# Substitutions in a nanobody designed against a DUF2147 domain-containing protein

The target was a DUF2147 domain-containing protein from unclassified Candidatus Rokubacteria.

Target sequence: MSMIGASLVVLLGLTAGSAQQPTVDGTWEGTWATGGSRGGLVLRLTQSGERVWGTYDVDGGPAGTLRGLLVKGTLKDDDLTLAGHGRTLFEGRVRGETIVGSYRATKTFKEFYVRRR

Starting nanobody, numbered sequentially rather than by an antibody scheme: QVQLQESGGGLVQAGGSLRLSCAASGRISDDIVMGWFRQAPGKEREFVAAITWRGDGTYDADSVKGRFAISRDNAKNTVYLQMNSLKPEDTAVYYCAALDPMANVTNLDEIDYWGQGTQVTVSS

Computed backbone of the complex, before any changes:
């Protein structure tokens, strides 16, 4: 029964379709919110491996719009962590073209939702 | 932990000027926002002006726009409020504050640190 020895080349063809890992490269635009307040959020991110860095813009407070605030952190699986200045921390879950999560600082906590632009 | 100490308050005639100073000490991050608030007798504490710690962004409340200017001296960890063309309605206790870039200045619970305040009295 020599036909049982069919080539394993088919297995190599199946491995060529590996699932693409999520990336966060690009501009993400959306909102932050908590309690009765809300505002705009833009993340501009660059990624190399698990390492992520970039900037964020924030608006919607009486202090107006602040731009170009630095962040750096990691993407591990779908979990994005970005540290800003001091004790500022974004923690988000990447799901396709959206990131949903929280932003926290000393006395400030916001939920955020952004989409890839 | 950030500690804030205001100085420069006092009595001034209407039309005059004062410069308030706020010395900041402790662990200060590069992206913190510094601000001035004021509280007139019988009124709620209100936002006046803010500056990023880096000095690359400022915002003034409409009631003081064109008359007050916030500024910063990195070398001294000090924020200033230059107050010009003062009016009797500017009479208040002025507070220095430190806040997060996402803080809502109308929600005073979101302000990280407060100074003790300095009195400004503008006589007519």
């Amino acid at each position: 029964m020599s036909m049982i020895g069919a080539s394993l080349v088919v297995l190599l063809g199946l491995t060529a379709g590996s699932a693409q890992q999520p990336t966060v490269d690009g501009t993400w635009e959306g909102t932050w919110a908590t309690g009765g307040s809300r505002g705009g959020l833009v993340l501009r991110l660059t990624q190399s491996g698990e390492r992520v860095w970039g900037t964020y813009d924030v608006d919607g407070g009486p202090a107006g719009t602040l731009r170009g605030l630095l962040v750096k952190g990691t993407l591990k699986d779908d979990d994005l962590t970005l540290a800003g200045h001091g004790r500022t921390l974004f923690e988000g879950r990447v799901r396709g073209e959206t990131i949903v999560g929280s932003y926290r600082a000393t006395k400030t906590f916001k939920e955020f939702y952004v989409r890839r632009r | 932990q950030v500690q804030l100490q205001e100085s420069g308050g006092g009595l001034v005639q209407a039309g005059g000027s004062l410069r308030l100073s706020c010395a900041a000490s402790g662990r200060i991050s590069d992206d913190i926002v510094m601000g001035w608030f004021r509280q007139a007798p019988g009124k709620e504490r209100e936002f006046v002006a803010a500056i990023t710690w880096r000095g690359d962004g400022t915002y003034d409340a409409d009631s003081v726009k064109g008359r007050f200017a916030i500024s910063r001296d990195n070398a001294k960890n000090t924020v200033y409020l230059q107050m010009n063309s003062l009016k009797p309605e500017d009479t208040a206790v002025y507070y220095c504050a430190a806040l997060d870039p996402m803080a809502n200045v109308t929600n005073l619970d979101e302000i990280d640190y407060w100074g003790q305040g300095t009195q400004v009295t503008v006589s007519s």

All structures and effects on binding described here were predicted by computation, not measured.

## CDR2 and the CDR3 residue facing target Trp32

Trial 1 made the binder substitutions Asp30Ser and Met102Gly. Asp30 had grazed target His85, while Met102 had packed against target Trp32, Tyr56, Val58, Phe90, Tyr103 and Lys110. The design ranked far worse than the start. No reliable pose emerged, probably because glycine left this largely hydrophobic pocket empty.

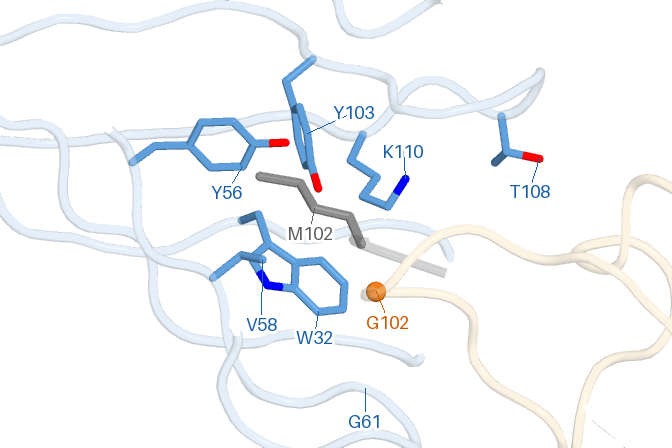
Met102Gly near target Trp32, Tyr56, Val58 and Tyr103, with the old side chain gray, the new one orange and target residues blue. Only one of the repeated predictions is pictured each time, with dashes for its possible hydrogen bonds; the text counts only contacts that most of the models share.

Trial 2 returned to the start with Thr52Ser and Thr106Asn, at binder positions resting on target Leu66 and Pro62, respectively. The modelled interaction became much stronger, and both substitutions were kept. Ser52 still met Leu66, Asn106 made no lasting contact, and binder Val33 now packed on Pro62. Removing two β-branched side chains may have let this target loop settle closer, though neither substitution was tested alone.

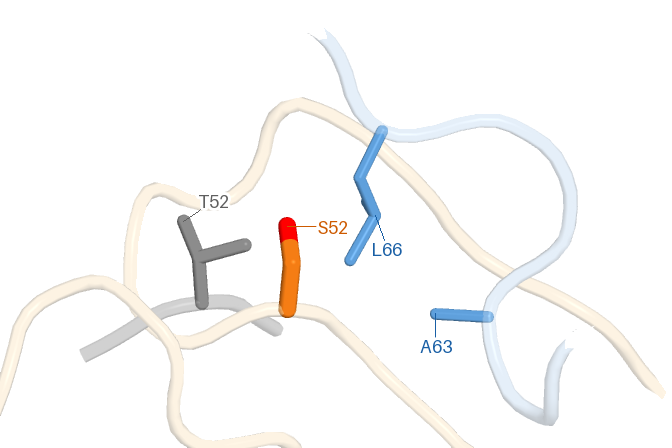
Thr52Ser beside target Ala63 and Leu66.

Trial 3 added Arg54Tyr and Ala103Ser. Binder Arg54 had hydrogen-bonded to the backbone of target Arg67 and Gly68, and Ala103 had brushed target Pro62 and Thr108. This design ranked worse than the best design so far. Ser103 kept those faint contacts, but Tyr54 only grazed target Leu69, and binder Ser29 left target His85. Tyrosine presumably could not replace arginine's flexible reach and multiple hydrogen-bond donors.

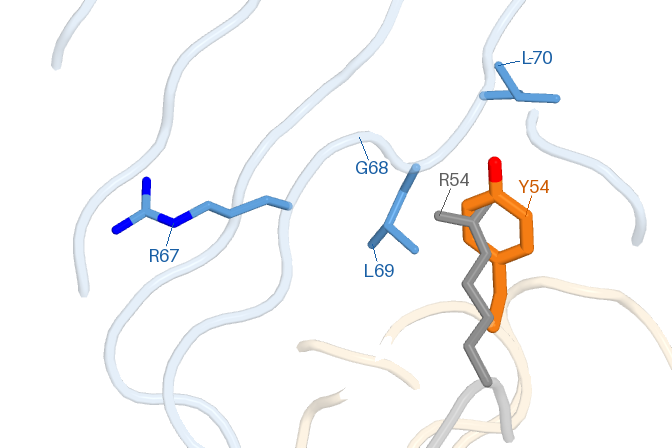
Arg54Tyr beside target Arg67, Gly68, Leu69 and Leu70.

Trial 4 combined Gly57Ala and Met102Val. Binder Gly57 had lain at the fringe of target Ala63, Thr65 and Leu66, and Met102 had occupied the Trp32 pocket. The pair ranked better and was carried forward. Ala57 remained peripheral, while Val102 kept target Trp32, Val58, Tyr103 and Lys110 but lost Phe90. Binder Ala50 gained target Pro62, and Pro101 traded target Leu69 for Leu66. Valine may fill the pocket adequately with less flexibility to lose, although alanine could also have helped by stiffening CDR2.

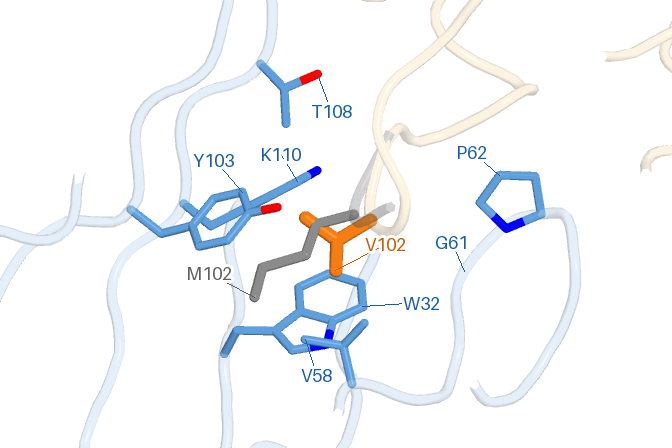
Met102Val among target Trp32, Val58, Tyr103 and Lys110.

In trial 5, Val102Gly replaced the binder's pocket residue, and Asp109Gly replaced one that had scarcely reached target Lys107. The modelled interaction was far weaker. As with the earlier glycine at 102, the binder could not be placed with confidence, which suggested that the pocket needed a hydrophobic occupant.

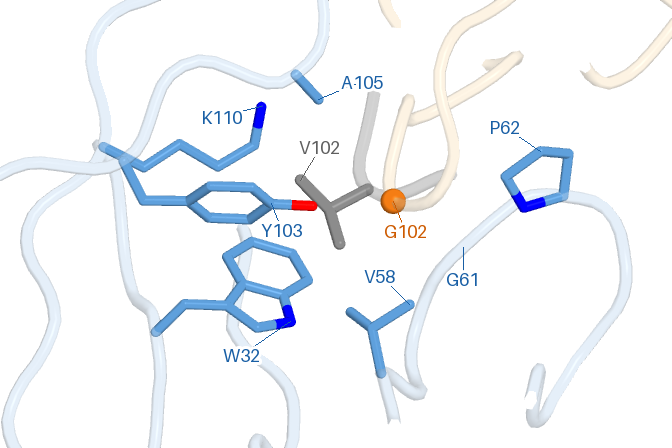
Val102Gly near target Trp32, Val58, Tyr103 and Lys110.

## The Pro62 loop, the His85 loop and the pocket rim

Trial 6 tested Val33Phe and Asp100Ile. Binder Val33 had packed on target Ala63, and Asp100 had hydrogen-bonded to target Tyr103 while lying against it, Ala105 and Thr108. The result ranked far worse. Phe33 met target Pro62 and Leu66, Ile100 retained only Ala105, and the pose shifted, costing binder Ser52 its contact with Leu66 and Arg54 its bond to target Arg67. Both the ring's bulk and the missing carboxylate may have contributed.

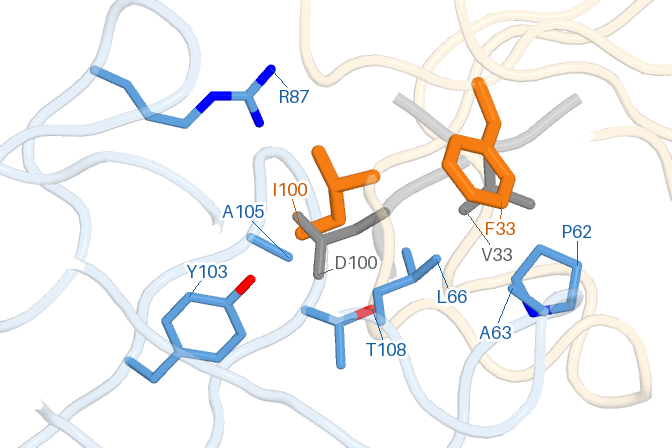
Val33Phe and Asp100Ile with target Pro62, Ala63, Leu66, Tyr103 and Ala105.

Trial 7 introduced Asp31Leu and Leu99Trp. Binder Asp31 had formed hydrogen bonds with target Thr88 and the Gly86 backbone, and Leu99 had rested on target Pro62. The modelled interaction weakened greatly. Neither new side chain held a contact, and the binder moved. Asp100 gained a salt bridge to target Arg87, but binder Ser29, Ala50 and Arg54 lost contacts. Leucine could not supply aspartate's hydrogen bonds, and tryptophan was probably too large.

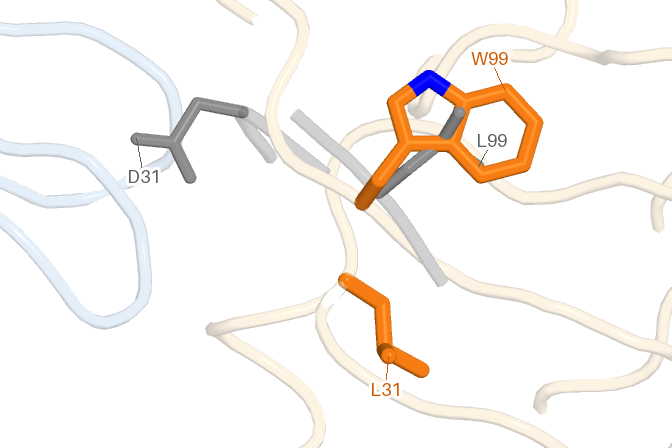
Asp31Leu and Leu99Trp, with the old binder laid onto the new pose and no target residue close enough to be drawn.

Trial 8 paired Asp30Glu with Thr58Arg. Binder Asp30 had by then formed a hydrogen bond to target His85, whereas Thr58 had only skimmed target Ala63. The design ranked better and became the best design so far. Glu30 packed against His85 instead of hydrogen-bonding, Arg58 stayed marginal, and binder Ala57 now packed on target Leu66. A snugger CDR2 may have helped, but the contacts did not clearly explain the gain.

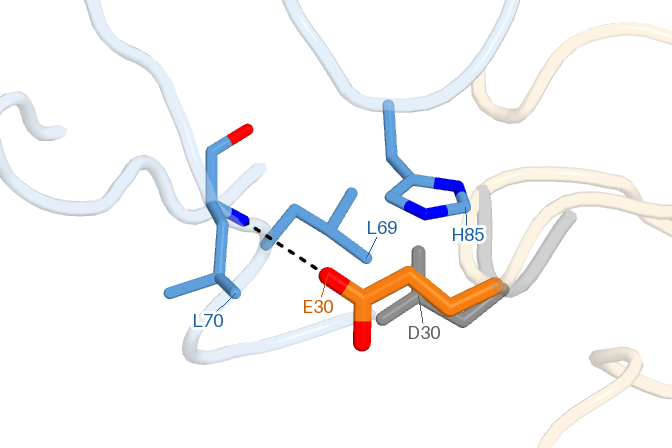
Asp30Glu near target Leu69, Leu70 and His85.

Trial 9 made Pro101Ala and Val102Trp. Binder Pro101 had covered target Leu66 and Leu69, next to Val102 in the pocket. The pair ranked far worse. Trp102 reached further, adding target Leu41, Tyr56 and Phe90, but Ala101 made only glancing contacts. The deeper reach may have strained the pocket, or may have been outweighed by the loss of proline's packing and rigidity.

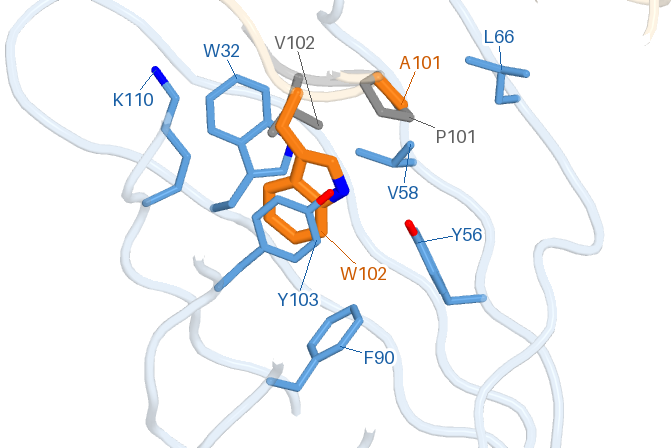
Val102Trp and Pro101Ala with target Trp32, Tyr56, Val58, Leu66, Phe90 and Tyr103.

Trial 10 combined Tyr59Phe, at a binder residue lying on target Ala63, with Asp100Leu, at the hydrogen-bond partner of target Tyr103. The modelled interaction became much weaker. No dependable pose was found. Leucine resembles aspartate in shape but cannot accept a hydrogen bond, making it the likelier cause, although the lost tyrosine hydroxyl could also have mattered.

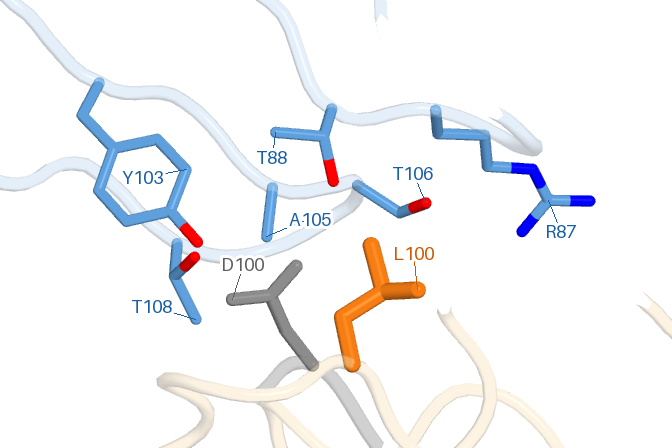
Asp100Leu near target Tyr103, Ala105 and Thr108.

## The charge pair at target Lys110

Trial 11 tested Tyr59Ile and Glu110Asp. Binder Tyr59 had contacted target Ala63, and Glu110 had formed a salt bridge with target Lys110. The design ranked far below the best design so far. Ile59 packed along target Pro62, Ala63 and Gly64, but Asp110 merely brushed target Thr108. Binder Asp100 took over Lys110 and gave up its bond to target Tyr103. Aspartate was apparently too short at 110, so one lost interaction may have disturbed another.

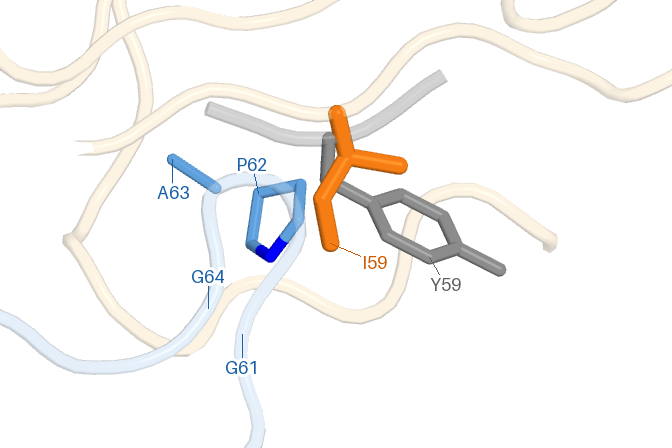
Tyr59Ile along target Gly61, Pro62, Ala63 and Gly64.

In trial 12, Ser52Gly removed the binder side chain resting on target Leu66, and Glu110Arg reversed the charge facing target Lys110. The modelled interaction was again far weaker. Both new residues made only faint contacts, the pose shifted, and binder Val33, Ala50 and Ala57 lost packing on target Pro62, Ala63 and Leu66, respectively. Replacing attraction with repulsion was a plausible cause, perhaps compounded by a looser CDR2.

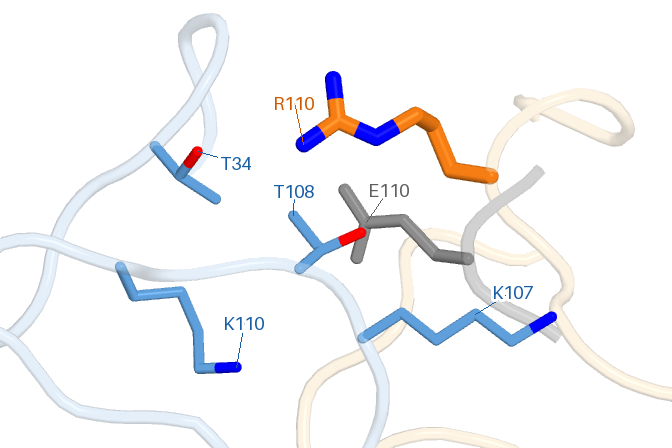
Glu110Arg near target Thr34, Lys107, Thr108 and Lys110.

## CDR1 at target His85 and the base of CDR3

Trial 13 enlarged two binder residues with Ser29Thr and Leu99Phe. The originals had packed on target His85 and Pro62, respectively. The design ranked worse. Both replacements kept those partners, but binder Asp31 lost its packing on His85, Val33 on Pro62 and Asn104 on target Ser37. The added bulk may have held neighbouring residues away from the target.

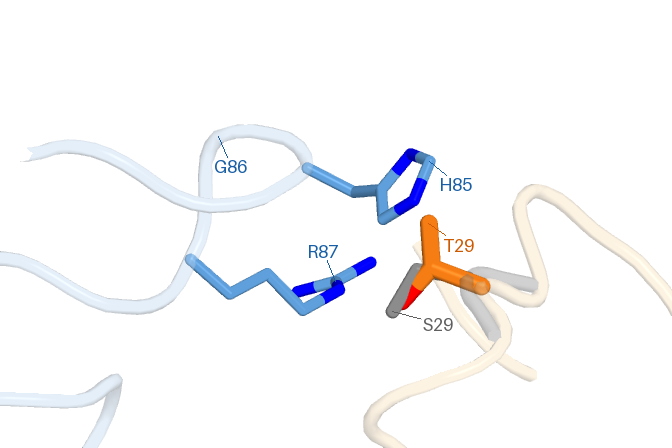
Ser29Thr beside target His85, Gly86 and Arg87.

Trial 14 made Ser29Tyr and Ala50Ile. Binder Ser29 had lain against target His85, and Ala50 against target Pro62 and Ala63. A much weaker modelled interaction resulted. Tyr29 added target Gly86, but Ile50 kept only Pro62, and binder Asp31, Val33 and Ser52 all lost packing contacts. Larger side chains again seemed to act as spacers.

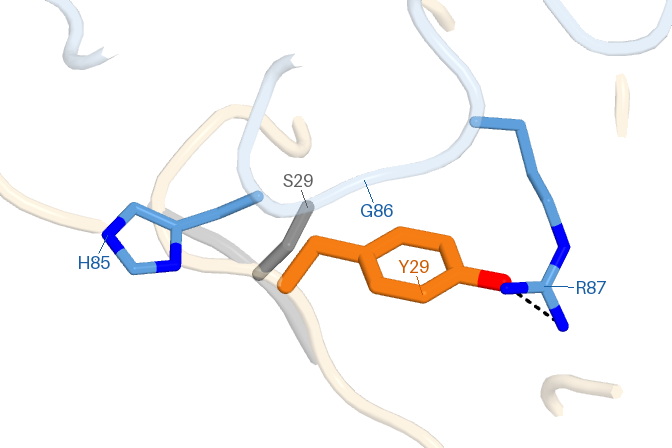
Ser29Tyr beside target His85, Gly86 and Arg87.

Trial 15 brought Ser29Gly together with Tyr59Arg, at binder positions touching target His85 and Ala63, respectively. The ranking was essentially unchanged, and the pair was not adopted. Gly29 only grazed target His85 and Gly86, whereas Arg59 packed on target Pro62 and Ala63 and hydrogen-bonded to the Pro62 backbone. Binder Asp31 gained a bond to target Tyr56. Either both substitutions were tolerated or their effects cancelled.

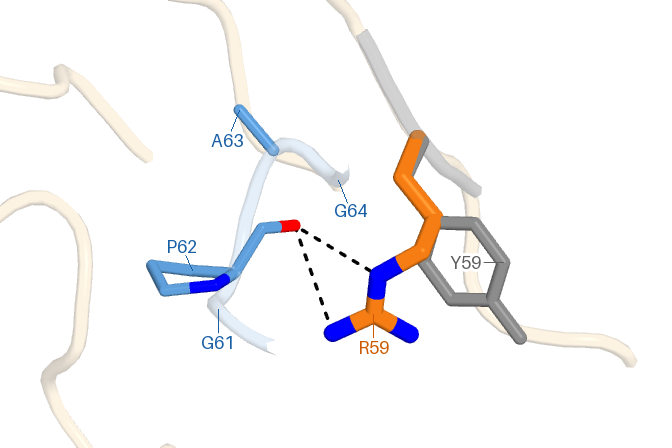
Tyr59Arg along target Gly61, Pro62, Ala63 and Gly64.

Trial 16 tested Arg27Lys and Glu30Asp. Binder Arg27 had sat near the like-charged target Arg87, and Glu30 had packed on target His85. The design ranked about the same and was not kept. Lys27 had no persistent contact, Asp30 only brushed target Leu69 and His85, and binder Asp31 exchanged packing on His85 for a bond to the target Gly86 backbone. Relieved repulsion may have offset lost packing, or the length of the acid at 30 may have mattered little.

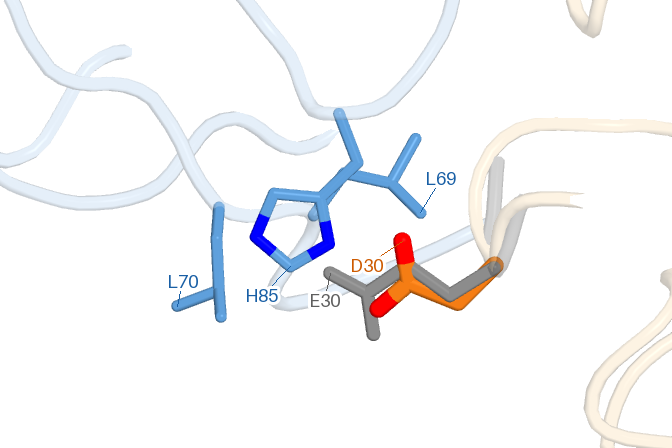
Glu30Asp near target Leu69, Leu70 and His85.

Trial 17 paired Asp100Ile with Asp109Glu. Binder Asp100 had hydrogen-bonded to target Tyr103, and Asp109 had been in slight contact with target Lys107. The modelled interaction weakened sharply. Ile100 packed on target Tyr103 and Ala105 without the hydrogen bond. Glu109 gained a backbone hydrogen bond with target Thr106, but binder Val33, Asn104 and Asp112 lost packing. Together with trials 6 and 10, this suggested that hydrophobic contact could not replace the carboxylate at 100.

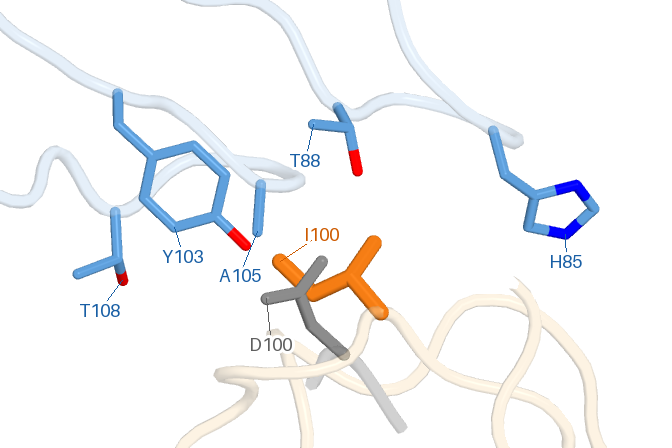
Asp100Ile near target Tyr103, Ala105 and Thr108.

Trial 18 made Ser29Met and Pro101Leu. Binder Ser29 had met target His85, and Pro101 had packed on target Leu66 and Leu69. The design ranked far worse. Its pose was too uncertain to assign contacts, but crowding at 29 and the loss of proline's constraint on CDR3 would both fit earlier trials.

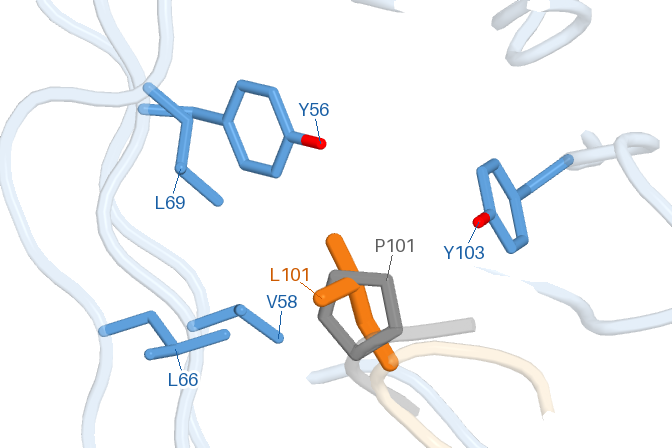
Pro101Leu near target Val58, Leu66, Leu69 and Tyr103.

## The whole interface

The best design overall came from trial 8 and carried Asp30Glu, Thr52Ser, Gly57Ala, Thr58Arg, Met102Val and Thr106Asn. It ranked far better than the start, and its interface was predicted with confidence.

Final sequence: QVQLQESGGGLVQAGGSLRLSCAASGRISEDIVMGWFRQAPGKEREFVAAISWRGDARYDADSVKGRFAISRDNAKNTVYLQMNSLKPEDTAVYYCAALDPVANVNNLDEIDYWGQGTQVTVSS

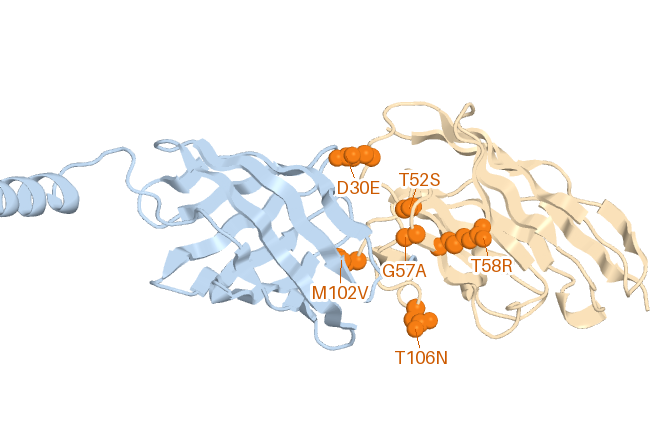
The final complex, with the target pale blue, the binder pale orange and side chains that differ from the start shown as orange spheres.

Because substitutions came in pairs, preferences at single positions remained inferences. The predictions favored a moderately sized hydrophobic residue at binder position 102, such as valine, in the pocket formed by target Trp32, Val58, Tyr103 and Lys110. They favored proline beside it at 101, covering target Leu66 and Leu69. Around this core they favored well-placed polar groups: binder Asp100 for target Tyr103, Glu110 for target Lys110, Asp31 for target Thr88, and Arg54 for the backbone of target Arg67 and Gly68.

Against target Pro62, Ala63 and Leu66, the predictions favored the small or aliphatic binder residues Val33, Ala50, Ser52, Ala57 and Leu99, with tyrosine or arginine at 59. Facing target His85, they favored a small residue at binder position 29 and accepted either acid at 30. They disfavored emptying the pocket, replacing Pro101, exchanging polar anchors for hydrophobic side chains, shortening or reversing the charge at 110, and adding bulk at binder positions 29, 33, 50 or 99.